Engineer: The target is cytidine deaminase from Bacteria candidate phyla, and the design is a helical minibinder of 64 residues.

Target sequence: MGFNDKSIILKLKELSQKSYSKYSKFSVSSILITKSGKEYYGVNVENASYSLTICAERNAIFSAVTSGEKDFKRIYVYANSDKLPFPCGGCLQVMSEFVDDDFKIILVSNKEKKEFKFYELFPKRFKL

Starting design: MSVEERLSALLREMRSYVRRGDARGAFRVFVELTMIARMSGNSERSIRASEGLHELVERMRRAQ

Modelled complex:
Amino acid sequence: MGFNDKSIILKLKELSQKSYSKYSKFSVSSILITKSGKEYYGVNVENASYSLTICAERNAIFSAVTSGEKDFKRIYVYANSDKLPFPCGGCLQVMSEFVDDDFKIILVSNKEKKEFKFYELFPKRFKL
Amino acid sequence: MSVEERLSALLREMRSYVRRGDARGAFRVFVELTMIARMSGNSERSIRASEGLHELVERMRRAQ
Repeated sequence: MGFNDKSIILKLKELSQKSYSKYSKFSVSSILITKSGKEYYGVNVENASYSLTICAERNAIFSAVTSGEKDFKRIYVYANSDKLPFPCGGCLQVMSEFVDDDFKIILVSNKEKKEFKFYELFPKRFKL
Repeated sequence: MSVEERLSALLREMRSYVRRGDARGAFRVFVELTMIARMSGNSERSIRASEGLHELVERMRRAQ
């Protein structure tokens, strides 16, 4: 039973304090859960050149891959904001290298939580 | 141009690529649009972009 979202959300809020979000002031954290049950963490690390910004999701994924884990079950993304932190297309594209359509994306803000399956945000077989 | 003006222009550009069936153009705009929408907290623009991408895939499937 995977019921302890409150523990994960508390950890997400603590992690978001480590974000480097100088330019947007939009602190984001992420926890990636592998199919083996391991957790990998990320925070957004912004750059003055926005194209060099690395989102929390990608930092978590890169950490998991560096550790030899490539089979992912779900990812939590928290923003210290009233607005849900929908993943950018770059993060969705990176996810598409590793996840199947059943992969879950759980978005958390200070006011709400919403769950998506990966396909809802990024269509299967987008590239022809 | 303001963030909202940029987002509106990108969404229009993406819709134009979708109408023309231009998958490469639509995807390039989708990536830029959703990054800016994410950093400005604009969930409605993010959802609209995802809907456009789904429409493009459906059009391409039907054209085969």

How does the binder sit on the enzyme?

Analyst: It has no placement that can be trusted, so there are no contacts to describe. All the structures and outcomes we discuss are computed, and none is measured in a laboratory.

Engineer: Each round is compared with the working design, meaning the best so far. What does R38G+G41R do to the starting binder?

Analyst: It underperforms in silico. Helix 2 loses an arginine and the following loop gains one, with no dependable docking before or after. Glycine tends to loosen helices and suit turns, so either substitution could strain the fold.

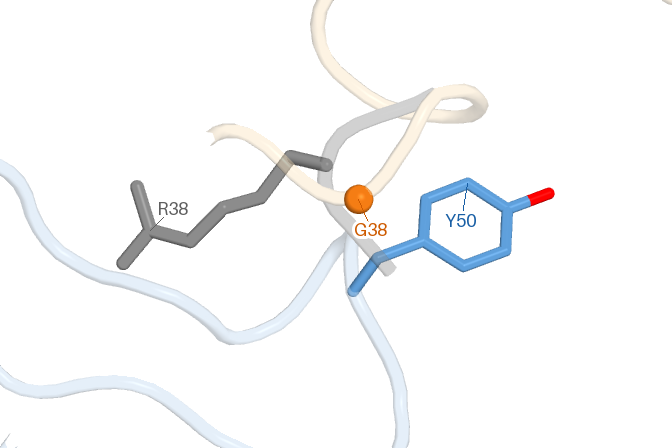
R38G near target Y50 with the designs overlaid, the old side chain gray, the new one orange and the target blue. In every panel, a dashed line is a polar contact in that particular model; the text goes by what most predictions agree on, which may be fewer bonds.

Engineer: What about T34E+M35I?

Analyst: The pair is predicted to diminish binding. It puts a negative charge beside a branched hydrophobic residue on helix 2. The binder's position stays uncertain, so contacts cannot explain the decline.

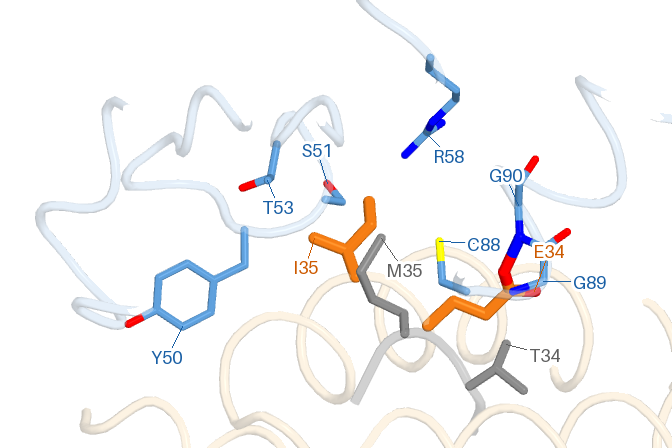
T34E+M35I with target residues including Y50, R58, C88 and G89.

Engineer: How does F27I+T34F+M60T fare?

Analyst: It is predicted to be harmful. Helix 2 loses an aromatic ring at 27 and gains one at 34, while position 60 on helix 3 becomes shorter and more polar. No clear binding mode emerges, and the three effects cannot be separated.

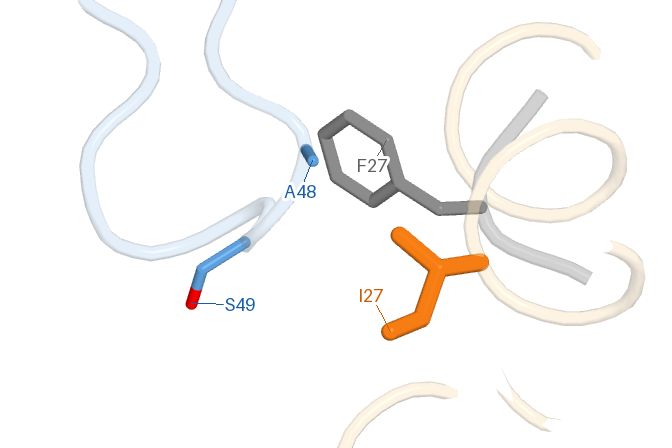
F27I near target A48 and S49, with the designs overlaid.

Engineer: And F30L+L53F+M60L?

Analyst: This also underperforms the start in silico. Position 30 on helix 2 and positions 53 and 60 on helix 3 all remain hydrophobic but change shape, and the binder still finds no definite site.

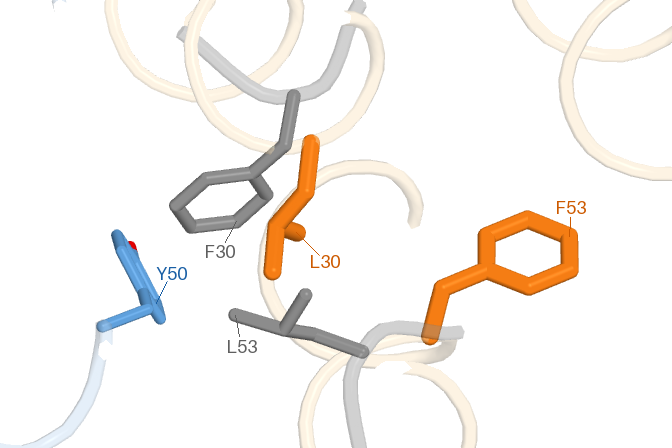
F30L+L53F and target Y50, with the designs overlaid.

Engineer: What happens with R38H+H54F?

Analyst: Predicted binding diminishes. Helix 2 trades a long, positive side chain for a shorter, mostly neutral one, and helix 3 trades a polar ring for a nonpolar one. Neither version docks reliably enough to show why that matters.

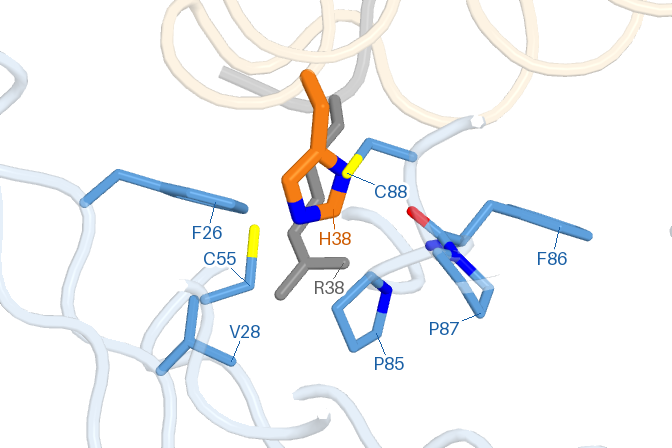
R38H with target residues including V28, P85 and F86.

Engineer: Suppose the substitutions are S43N+H54V.

Analyst: They are predicted to be harmful. Both lie on helix 3, where asparagine and valine are not especially good helix formers. That is only a possible cause, since the interface remains undefined.

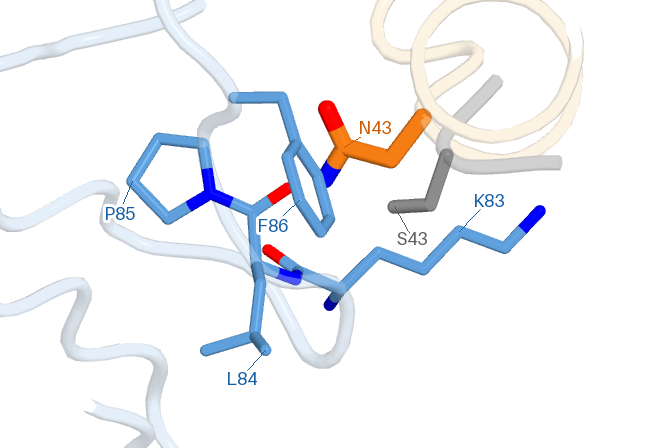
S43N beside target K83, L84, P85 and F86.

Engineer: How about T34H+L56Y?

Analyst: In silico, it underperforms. Larger rings capable of hydrogen bonding enter helices 2 and 3, without giving the binder a settled orientation.

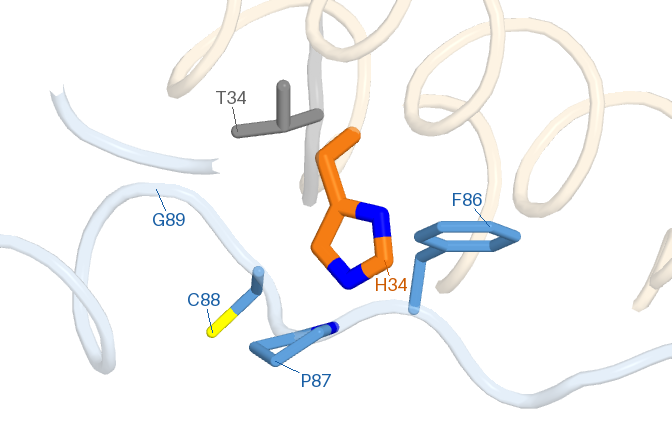
T34H beside target F86, P87, C88 and G89.

Engineer: What comes of R38Y+S40D+L56M?

Analyst: It is predicted to diminish binding. Helix 2 loses a positive charge and gains a negative one, and helix 3 takes a more flexible hydrophobic side chain. The placement is again too doubtful to assign a cause.

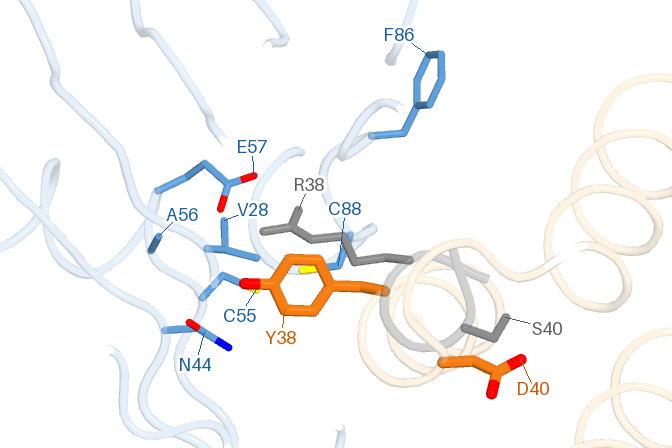
R38Y+S40D with target residues including V28, E57 and F86.

Engineer: And M60E by itself?

Analyst: That is predicted to be harmful, so the starting sequence remains the working design. An acid replaces a hydrophobic residue late in helix 3, and there are no trustworthy contacts to interpret.

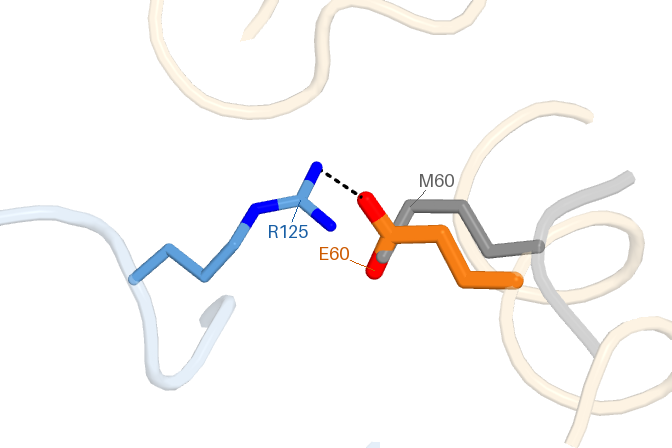
M60E near target R125, with the designs overlaid.

Engineer: What does M35E do?

Analyst: It outperforms the start in silico and becomes the working design. The binder now takes a well-defined position, with E35 on helix 2 resting against target Y50 and C88. Binder F27 and L53 both meet target F122 and F126, and binder R38 forms a salt bridge with target E57. E35 has no salt bridge of its own, so the contacts do not show that its charge is the reason.

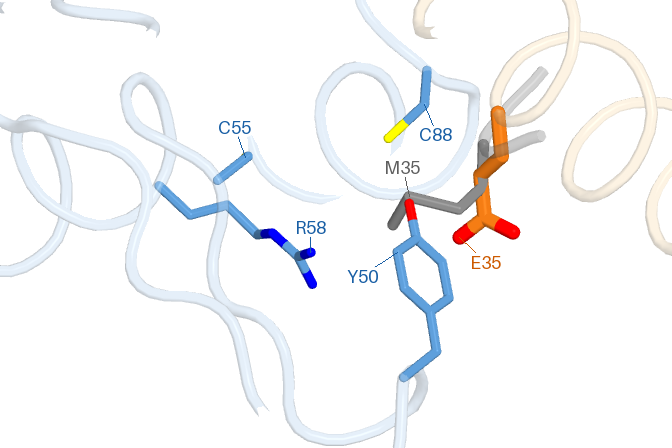
M35E among target Y50, C55, R58 and C88.

Engineer: With E35 carried forward, what is the effect of L53F?

Analyst: It is predicted to diminish binding sharply. L53 on helix 3 lies against target F122, P123 and F126, and with phenylalanine there the binder loses its defined position. A ring would seem to suit that hydrophobic patch, but its bulk may be hard to accommodate in this particular sequence.

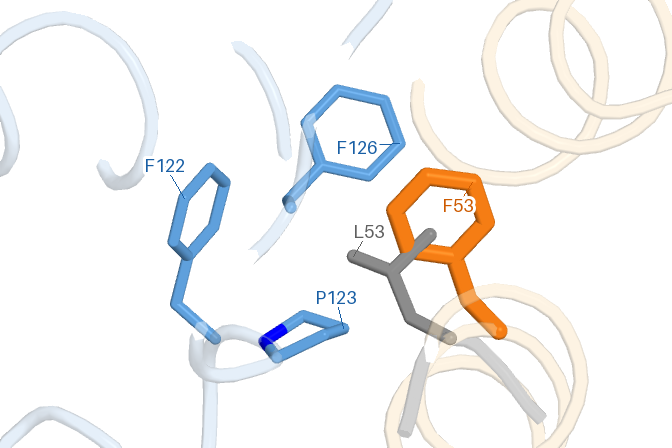
L53F beside target F122, P123 and F126.

Engineer: What about E35L+S43P+L53F?

Analyst: The combination underperforms in silico and is set aside. In the working design, E35 touches target Y50 and C88, S43 touches target F86, and L53 occupies the hydrophobic patch. The variant has no reliable docking, and this round cannot single out a culprit.

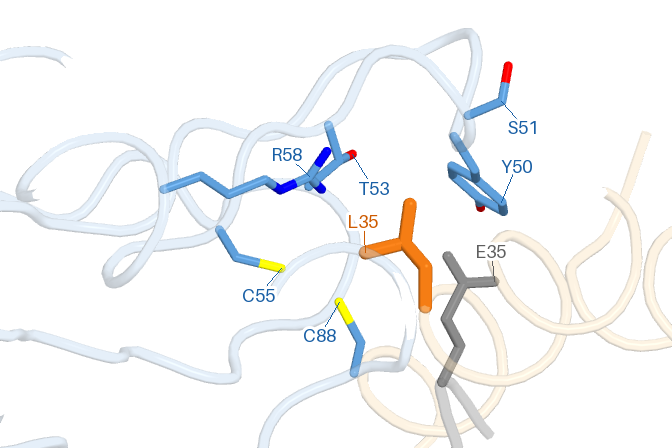
E35L with target residues including Y50, T53 and C88.

Engineer: And E35L+S50I+L53F?

Analyst: This set is predicted to boost binding, and all three substitutions enter the working design. L35 keeps the contact with target C88 but loses Y50. On helix 3, S50 touches target L121 and hydrogen bonds to its backbone, whereas I50 gives up that bond and reaches both L121 and F86. Binder F53 meets target F122, P123 and F126, as the leucine does.

Elsewhere, binder V31, M39 and R61 gain contacts with target G90, E46 and R125, respectively. Binder F30 leaves target L92, binder L56 leaves target F126, and binder H54 loses its hydrogen bond to the backbone of target Y119. Broader hydrophobic packing by I50 may help accommodate F53, but this variant also differs from the previous one in keeping S43, so I50 cannot take sole credit.

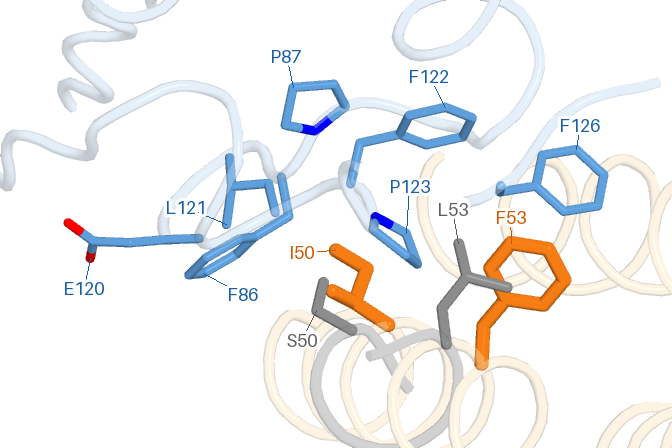
S50I+L53F with target residues including F86, L121, F122, P123 and F126.

Engineer: From there, how does R24K+F27I+R38F do?

Analyst: It underperforms by a wide margin in silico. All three positions are on helix 2. Beforehand, R24 only grazes target L128, while F27 nestles among target Q93, F122, F126 and L128. Binder R38 lies against target V28 and P85, pairs with E57 and hydrogen bonds to the backbone of F86. Afterwards the binder has no secure placement. Phenylalanine cannot make arginine's polar interactions, and isoleucine offers less surface than a ring, so both are plausible causes, though neither is isolated.

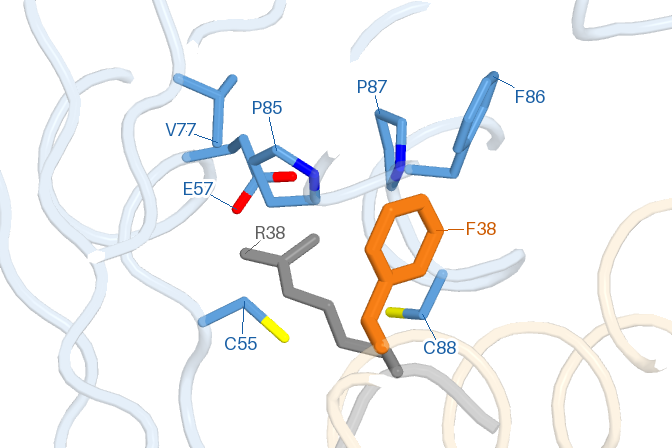
R38F near target residues including E57, P85 and F86, with the designs overlaid.

Engineer: What is the result of L33I+L56A?

Analyst: It is predicted to boost binding greatly, and both substitutions are kept. Neither position 33 on helix 2 nor position 56 on helix 3 touches the target consistently, before or after. Elsewhere, binder R24 now rests against target L128, and binder H54 regains its hydrogen bond to the backbone of target Y119. The helices may fit together differently and present a better face, but that is an inference, and the contacts do not fully explain so large a gain.

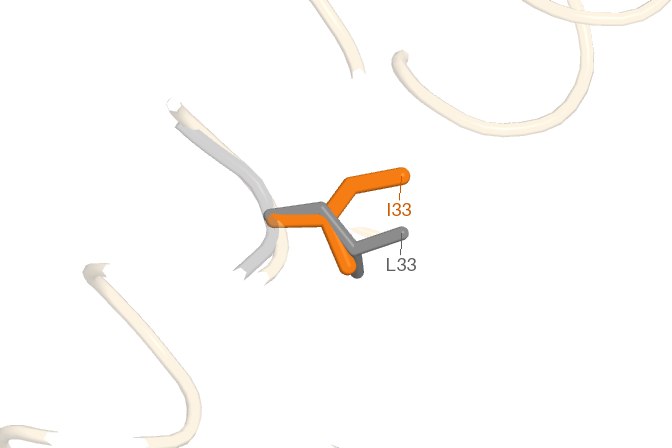
L33I on the binder, with no target residue near enough to draw.

Engineer: What does S43P do alone on that working design?

Analyst: It is predicted to be very harmful. S43, at the beginning of helix 3, hydrogen bonds to the backbone of target L84 and touches F86. With proline, the binder no longer docks convincingly. Proline has neither a hydroxyl nor a backbone NH to donate a hydrogen bond, and its rigid ring may also distort the start of the helix.

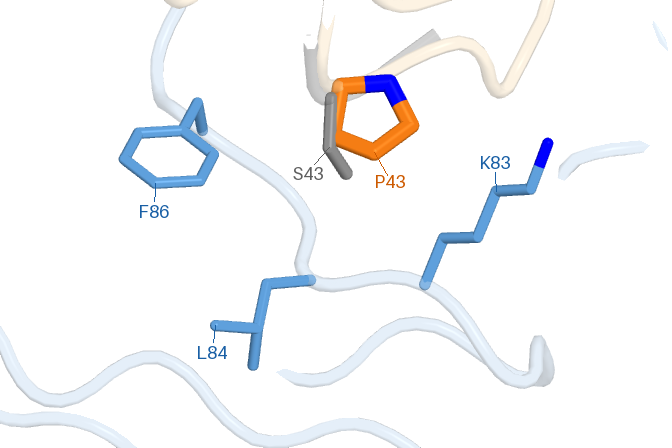
S43P beside target K83, L84 and F86.

Engineer: And R45A?

Analyst: It underperforms in silico, so R45 stays. Neither side chain at this helix 3 position makes lasting contact with the target, yet the interface shifts. Binder A23 gains target F126 and binder F53 gains target F122, while binder V31, I36 and I50 lose target G90, Y50 and F86, respectively. The arginine may help indirectly, through charge or the positioning of the helix.

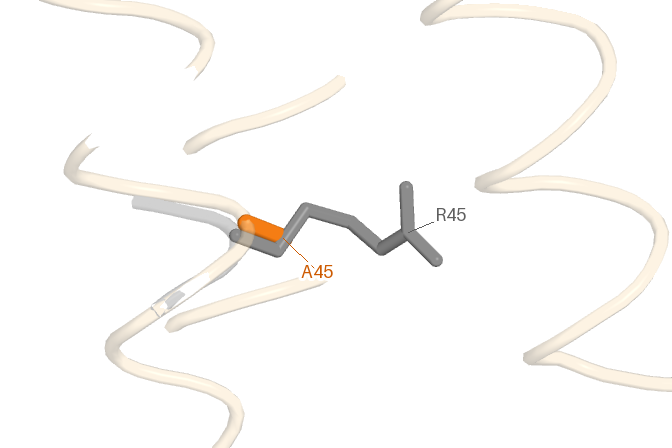
R45A on the binder, with no target residue within drawing range.

Engineer: How does Y17H+R19E+S43P compare?

Analyst: Predicted binding diminishes steeply, and the variant is dropped. Y17 and R19 on helix 1 have no persistent target contacts, whereas S43 engages target L84 and F86. The variant's placement becomes uncertain. S43P alone has a similar effect and could account for this, leaving the role of the other two unknown.

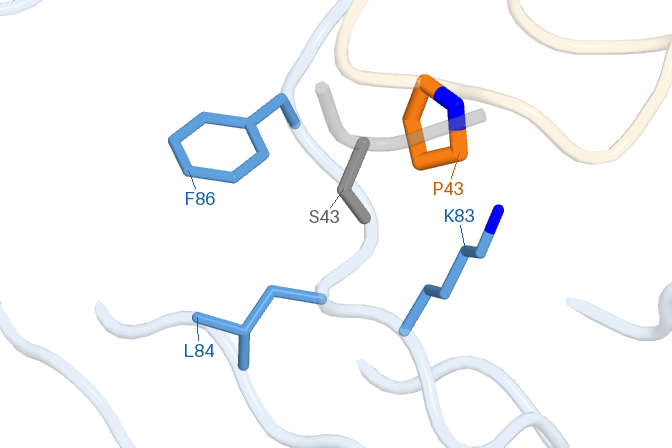
S43P in the triple variant, near target K83, L84 and F86.

Engineer: Which design comes out best overall?

Analyst: The one carrying L33I+M35L+S50I+L53F+L56A relative to the start. It far outperforms the starting design in silico and has a confidently predicted interface, formed by helices 2 and 3.

Final design: MSVEERLSALLREMRSYVRRGDARGAFRVFVEITLIARMSGNSERSIRAIEGFHEAVERMRRAQ

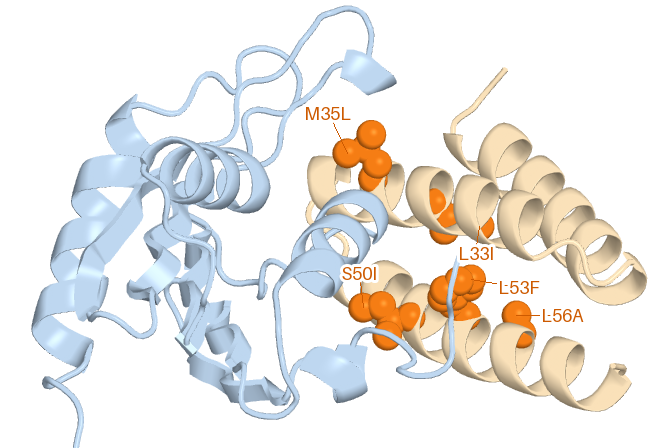
The whole final complex, with the target pale blue, the binder pale orange and side chains that differ from the start as orange spheres.

Engineer: So what does this target want from a binder?

Analyst: The predictions favor hydrophobic cover for its loops, supported by a few polar anchors. Binder F27, F30, F53, H54 and V57 share the patch around target F122, P123 and F126, which seems to suit rings and other nonpolar surfaces. Binder S46, I47 and I50 gather around target F86, with I50 also reaching L121. In the final complex, binder L35, I36 and M39 lie against target Y50, which also hydrogen bonds to the backbones of the first two. Position 35 appears in improved designs as both glutamate and leucine, so it does not seem to require a charge.

Among the anchors, the predictions favor a long, positive side chain at binder position 38, reaching target E57 and the backbone of F86. They also retain the polar binder residues T34, S43 and H54, which hydrogen bond to the target backbone at G89, L84 and Y119. Most of these preferences are read from contacts, without a single substitution to confirm them.

The predictions disfavor proline at 43, alanine at 45, and replacing R24, F27 and R38 together. They favor F53 only in company, here with L35 and I50, and they strongly favor I33 with A56, although neither steadily touches the target. A side chain therefore needs to be judged together with the rest of the binder, including positions away from the interface.